The target is a cupin domain-containing protein from Hyphomicrobiales.

Target sequence: MSLVDIDQATAWDPRLDAIAAAPGNHHVLYEDDVIRVLSVTVAPGESEPVHHHRWPSVFVIDRLAKLRDFDGEGNEIALPFPATFDMPLILKLPPQPAHAVRNEDVVAVHGTRIEFKQGFPK

Starting nanobody, numbered sequentially rather than by an antibody scheme: QVQLVQSGGGLVQAGGSLRLSCAASVRTFSNYNVGWYRQAPGKQRELVADIRFNGELIYADSGKGRFTISRDNAKNTVYLQMNRLKPEDTAVYYCHADNILSPSDEAWGQGTQVTVSS

Backbone model:
Amino acid sequence: MSLVDIDQATAWDPRLDAIAAAPGNHHVLYEDDVIRVLSVTVAPGESEPVHHHRWPSVFVIDRLAKLRDFDGEGNEIALPFPATFDMPLILKLPPQPAHAVRNEDVVAVHGTRIEFKQGFPK
Amino acid sequence: QVQLVQSGGGLVQAGGSLRLSCAASVRTFSNYNVGWYRQAPGKQRELVADIRFNGELIYADSGKGRFTISRDNAKNTVYLQMNRLKPEDTAVYYCHADNILSPSDEAWGQGTQVTVSS
């Protein structure tokens, strides 16, 4: 059984887009009809405002910190990290519903996120 | 997951030196940030030094220039060399490790008393 309002929770509200809701953490480096490239930073001790990423992306993290992730209701969720890695950490991510990252470390996290507006190329 | 066992510490005269050691029981020690914290009576636990999974070094101002953190990934061990010790360095010193890929995988060592007499 699904509640009537559950399907509307999947809408990509433009006010929750990363650059709208978390402009201090997401800066546009490049954009065209195919991709949007973001510089992403979360400072030591900072929690991001709740936001989503409506497009799938490749996220290249060149500075990693101790992070926790939370959904739009504040419940902790798993970080999408592999079991092993090399630096830079490279993540291939699906569209990401509303979430917020908290940086619990003394160093910032930084990465470049390449969003694919038409889905990943074949 | 990670378990830490500390060694070193003790009583030393002002101006002296101590080396603290902390051994980890893990297979992938290189994924961990490891560091040293201290807590003096009546004070909050504070960072002394941290050596990151990628080798980056972080020092608190209180020991900067006198303390050196290092790690030996082959021995799963982190060290704190403390030189020119002062009475205000008196505290219980704790090692800490956290897995950068899984933040809930963390631990503290049992603590080791360092006492610096004037």

All structures and binding effects described here are predicted by computation, and none is measured.

What happens when the nanobody changes I to L at position 58 and L to V at position 101? I58 grazes target V106 and V107, while L101 in CDR3 rests on target F81 and F85.

Prediction: Computed binding goes up, and this variant becomes the parent, the design to beat. V101 keeps both aromatic partners, L58 grazes only V106, and nanobody P103 leaves target K66. These contacts do not explain the gain.

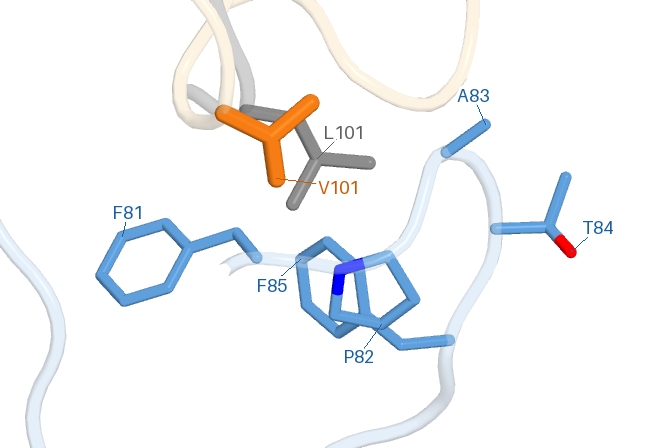
L to V at position 101 beside target F81 and F85, with the old side chain gray, the new orange and target residues blue. In every panel, a dashed line is a polar contact in that particular model; the discussion ignores those that don't recur across predictions.

How does the parent respond to N to Y at position 31, V to L at 101 and S to G at 102? N31 hydrogen-bonds to the target's A83 backbone, V101 touches F81 and F85, and S102 has no steady partner.

Prediction: Computed binding falls sharply, with no reliable placement on the target. The starting design accommodates L101, so a lost hydrogen bond or a looser CDR3 seems likelier to blame.

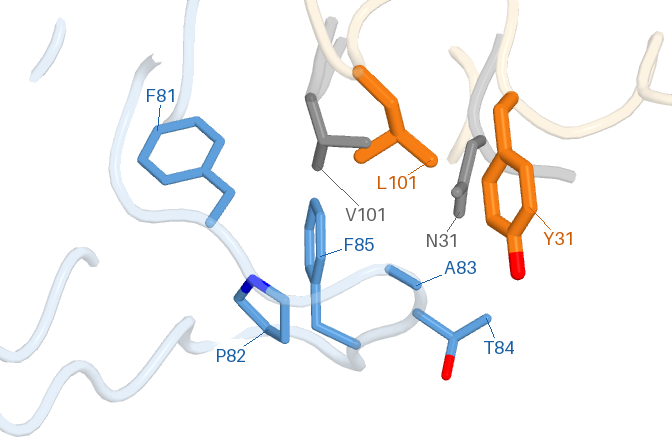
V to L at 101 and N to Y at 31, near target F81, A83 and F85.

What about N to M at position 31, F to W at 53 and P to R at 103? N31 bonds to target A83, F53 lies against L64, F85 and M87, and P103 against R68 and L79.

Prediction: These mutations are predicted to destabilize the complex severely, leaving its geometry uncertain. Arginine may be repelled by target K66 and R68, though all three changes could contribute.

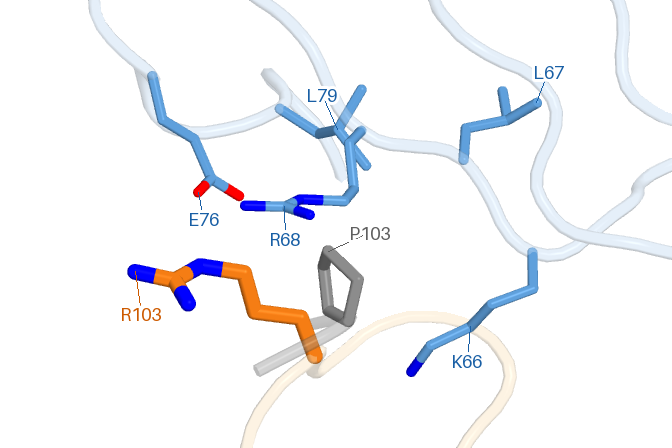
P to R at 103, near target K66, R68 and L79.

What follows from N to L at position 31, I to A at 100 and V to W at 101? N31 bonds to target A83, I100 contacts L64, A65 and F85, and V101 meets F81 and F85.

Prediction: The variant is predicted to impair binding greatly and finds no convincing fit. Alanine may underfill the hydrophobic patch while tryptophan crowds it.

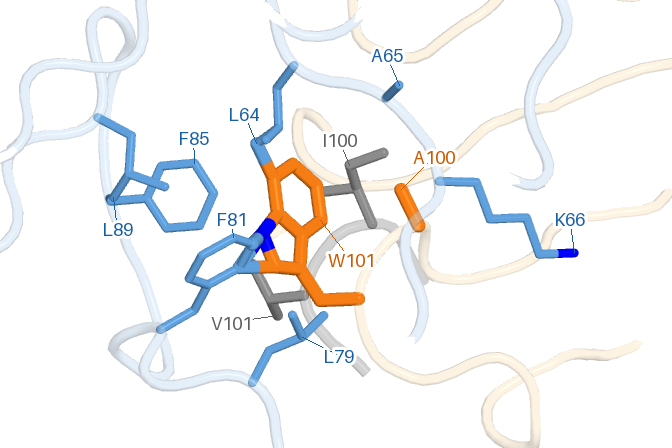
V to W at 101 and I to A at 100, near target L64, F81 and F85.

How do D to Y at position 98, P to H at 103 and S to W at 104 fare? D98 leans on target K66, P103 on R68 and L79, and S104 brushes R68.

Prediction: Computed binding goes down. Y98 keeps K66 and hydrogen-bonds to target D105, H103 bonds to E76, and W104 lacks a steady partner. New packing by nanobody L58 and V101 apparently cannot offset N31 losing its bond and I100 leaving L64 and A65.

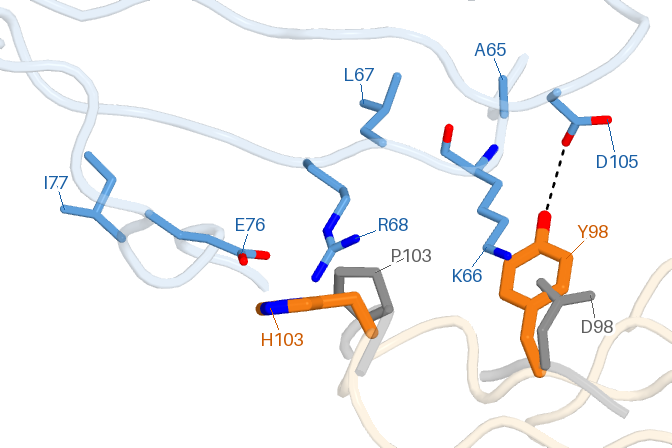
P to H at 103 and D to Y at 98, near target K66, E76 and D105.

What is the effect of I to E at position 100, P to I at 103 and S to A at 104? I100 covers target L64, A65 and F85, P103 meets R68 and L79, and S104 skims R68.

Prediction: A large drop in computed binding leaves no dependable pose. Burying a charge among hydrophobic residues is a plausible cost.

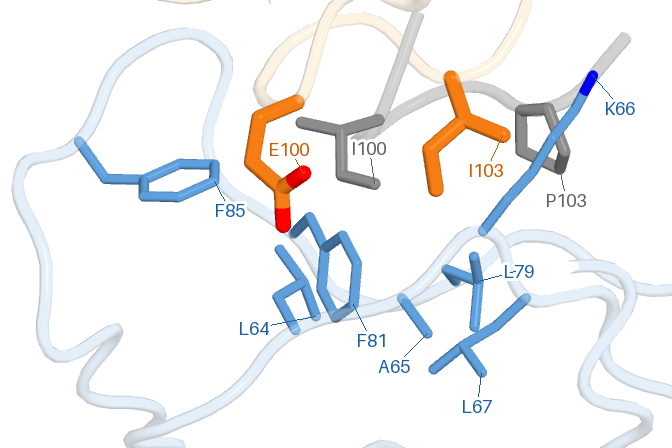
I to E at 100 and P to I at 103, near target L64, L79 and F85.

What comes of V to D at position 101 with E to D at 106? V101 sits on target F81 and F85, and E106 forms a salt bridge with K66.

Prediction: The pair is predicted to destabilize the complex strongly, and its arrangement is unresolved. Aspartate probably suits the aromatic patch poorly and may fall short of K66.

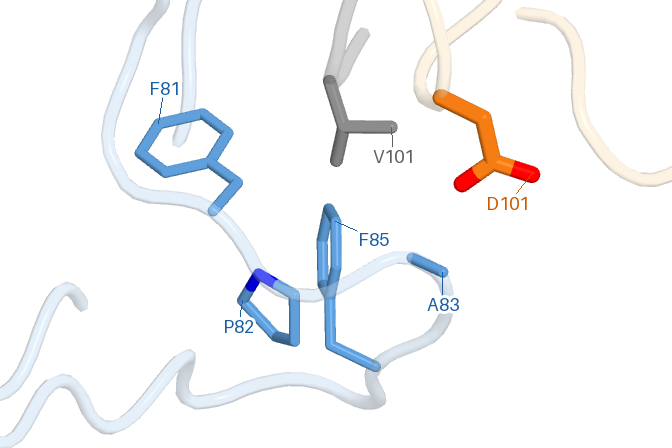
V to D at 101, beside target F81 and F85.

Where do D to G at position 98, I to L at 100 and S to R at 104 lead? D98 touches target K66, I100 contacts L64, A65 and F85, and S104 grazes R68.

Prediction: Together they are predicted to improve binding greatly, making this the new parent. G98 only brushes K66, L100 trades F85 for K66, and V101 leaves F81. R104 forms a salt bridge with target E76, despite the like charge of nearby R68. Nanobody N33 gains a hydrogen bond to target D105, while the P103 backbone and E106 both engage R68. This polar network may explain the gain, but no mutation can be credited alone.

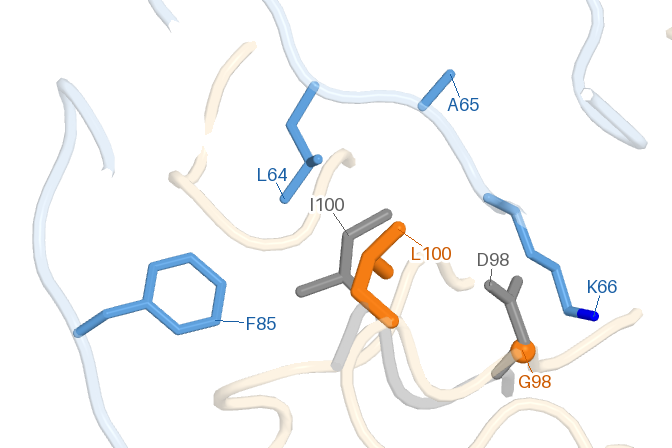
I to L at 100 and D to G at 98, near target L64, A65 and K66.

What if N changes to D at both positions 31 and 33? These CDR1 residues hydrogen-bond to the target's A83 backbone and D105, respectively.

Prediction: Computed binding drops steeply, with no trustworthy placement. Aspartate lacks asparagine's hydrogen-bond donor and would probably repel D105.

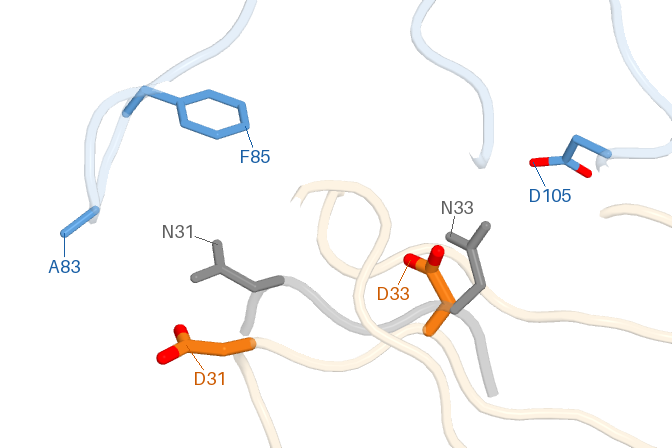
N to D at 31 and 33, near target A83 and D105.

How about L to F at position 100, R to H at 104 and E to T at 106? L100 packs against target L64, A65 and K66, R104 pairs with E76, and E106 with K66 and R68.

Prediction: The changes are predicted to impair binding severely, and no clear pose emerges. Losing salt bridges on both sides of the charged patch could explain this.

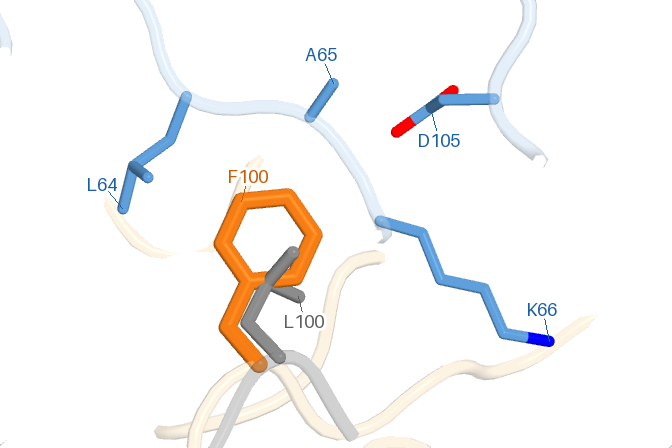
L to F at 100, near target L64, A65 and K66.

What results from L to V at position 100, V to L at 101 and E to K at 106? L100 touches target L64, A65 and K66, V101 touches F85, and E106 bridges K66 and R68.

Prediction: Computed binding goes far down, and docking is uncertain. Lysine likely turns attraction to K66 and R68 into repulsion.

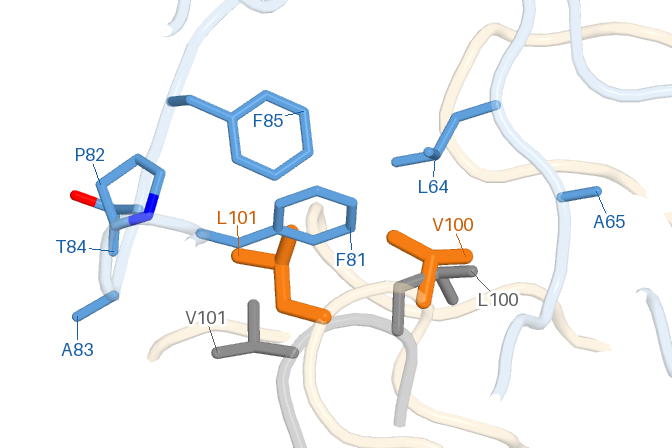
V to L at 101 and L to V at 100, near target L64, A65 and F85.

What do N to W at position 99, L to W at 100 and R to Q at 104 do? N99 skims target K66, L100 lies on L64, A65 and K66, and R104 pairs with E76.

Prediction: They are predicted to destabilize the complex greatly, with no credible fit. Adjacent tryptophans may be too bulky, and glutamine cannot form the salt bridge.

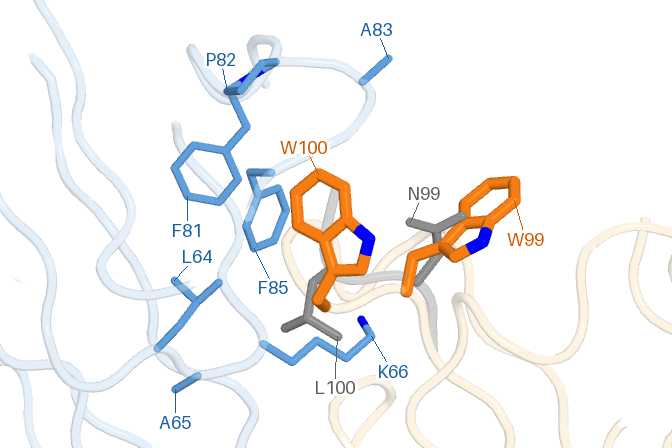
L to W at 100 and N to W at 99, overlaid on the parent's pose near target L64, K66 and F85.

How does F to L at position 53 combine with L to M at 100? F53 covers target L64, F85 and M87, and L100 meets L64, A65 and K66.

Prediction: The combination is predicted to impair binding. M100 keeps the same partners, but L53 loses L64. Nanobody N31 and N54 gain contacts, while N33 releases target D105 and both P103 and E106 lose their polar links to R68. Small packing changes may thus disturb the wider network.

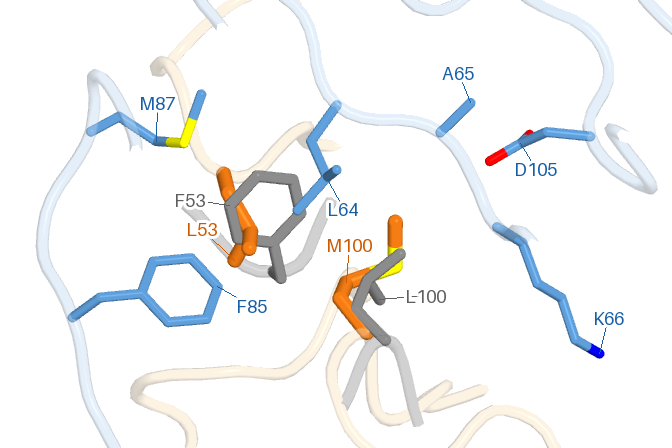
L to M at 100 and F to L at 53, near target L64, F85 and M87.

What happens with F to L at position 53, L to P at 58 and E to D at 106? F53 contacts target L64, F85 and M87, L58 brushes V106 and V107, and E106 bridges K66 and R68.

Prediction: Computed binding declines heavily, without a settled pose. L53 still docks in the preceding variant, which casts suspicion on proline distorting the backbone or aspartate's shorter reach.

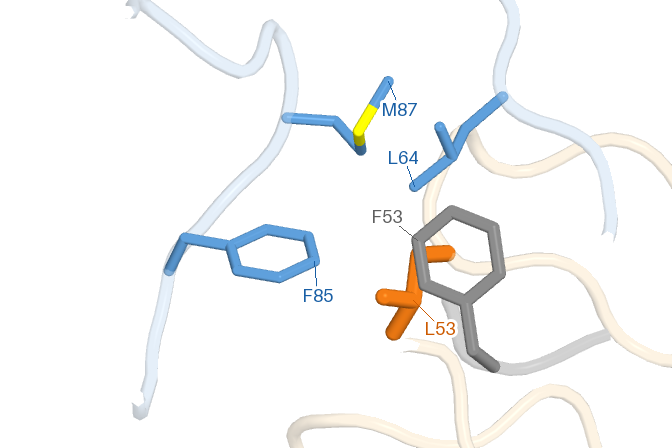
F to L at 53, beside target L64, F85 and M87.

How does the complex take N to L at position 31, G to N at 98 and N to R at 99? N31 bonds to target A83, while G98 and N99 lightly touch K66.

Prediction: A major loss of computed binding leaves the placement in doubt. Leucine's side chain cannot hydrogen-bond, and arginine may repel K66.

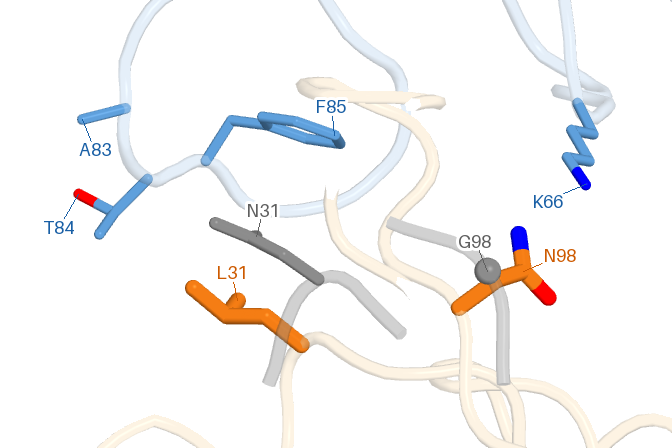
N to L at 31 and G to N at 98, near target K66 and A83.

What about G to E at position 98, L to F at 100 and R to N at 104? G98 grazes target K66, L100 rests on L64, A65 and K66, and R104 pairs with E76.

Prediction: This set is predicted to impair binding strongly and yields no reliable structure for the complex. Crowding at 100 and the missing salt bridge are possible causes.

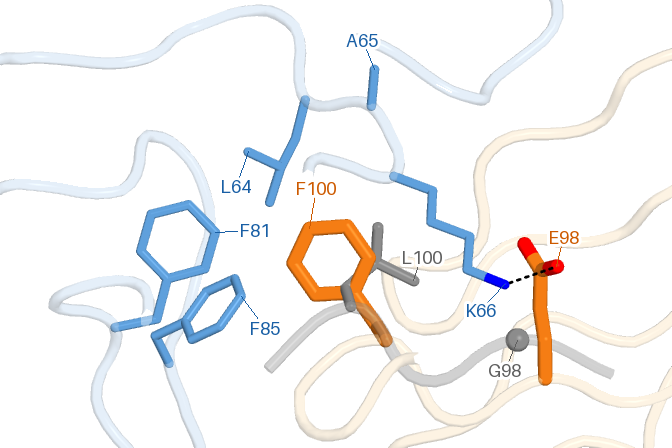
L to F at 100 and G to E at 98, near target L64, A65 and K66.

What follows from R to G at position 52 and L to M at 58? R52 in CDR2 forms a salt bridge with target D105, and L58 skims V106 and V107.

Prediction: Computed binding plunges, and the nanobody has no well-defined position. Removing the bridge probably matters more than altering a glancing contact.

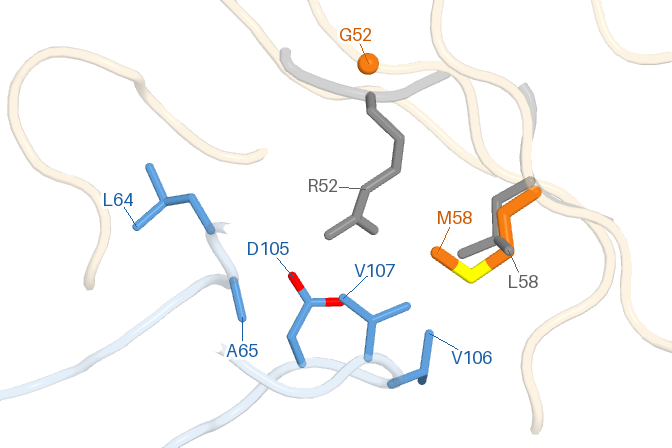
R to G at 52 and L to M at 58, overlaid on the parent's pose near target D105, V106 and V107.

How do L to I at position 100, V to L at 101 and R to S at 104 fare? L100 touches target L64, A65 and K66, V101 touches F85, and R104 pairs with E76.

Prediction: These reversions are predicted to destabilize the complex greatly. I100 adds target F85, L101 adds F81, and nanobody E56 pairs with target R63. However, S104 only grazes R68, and the polar links from R104 to E76, N33 to D105, and P103 and E106 to R68 disappear. Extra hydrophobic contact apparently cannot replace them.

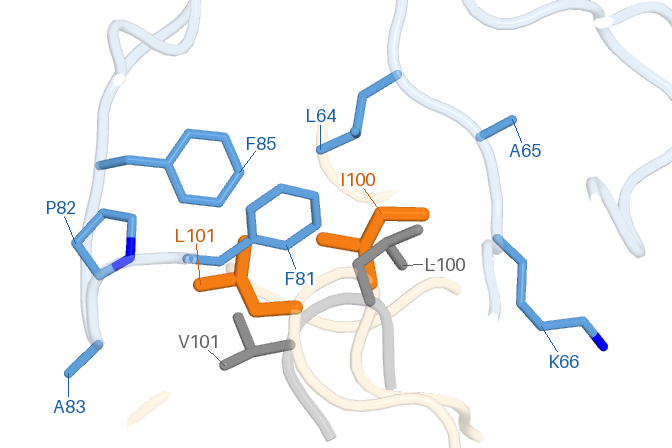
L to I at 100 and V to L at 101, near target L64, F81 and F85.

The best design overall carries L58, G98, L100, V101 and R104, with computed binding far above the start and a confidently modelled interface.

Final sequence: QVQLVQSGGGLVQAGGSLRLSCAASVRTFSNYNVGWYRQAPGKQRELVADIRFNGELLYADSGKGRFTISRDNAKNTVYLQMNRLKPEDTAVYYCHAGNLVSPRDEAWGQGTQVTVSS

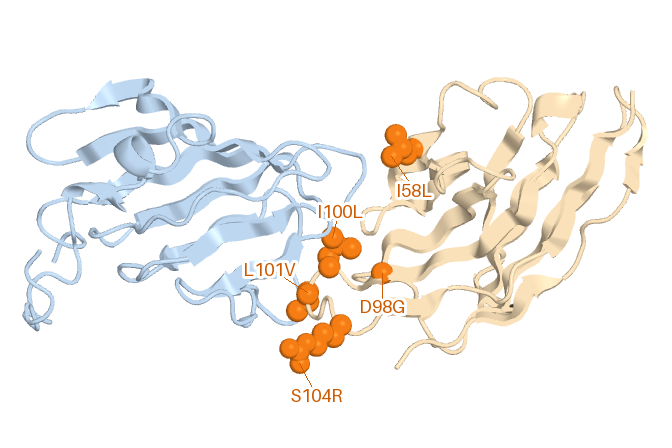
The final complex, with the target pale blue, the nanobody pale orange and side chains differing from the start as orange spheres.

The predictions favor hydrophobic packing flanked by matched polar groups. Target L64, A65, F85 and M87 suit an aromatic F53 and modest aliphatic side chains at nanobody positions 100 and 101. Target K66 and R68 suit a long acidic E106 and the backbone of P103, while target E76 pairs with a basic R104. Nanobody R52 and N33 complement target D105, and N31 supplies an amide for the A83 backbone.

The predictions disfavor charges or large rings at 100 and 101, replacing N31, shortening or reversing the acid at 106, and giving up the arginines at 52 and 104. Because every variant combines mutations, these preferences for individual positions remain inferences.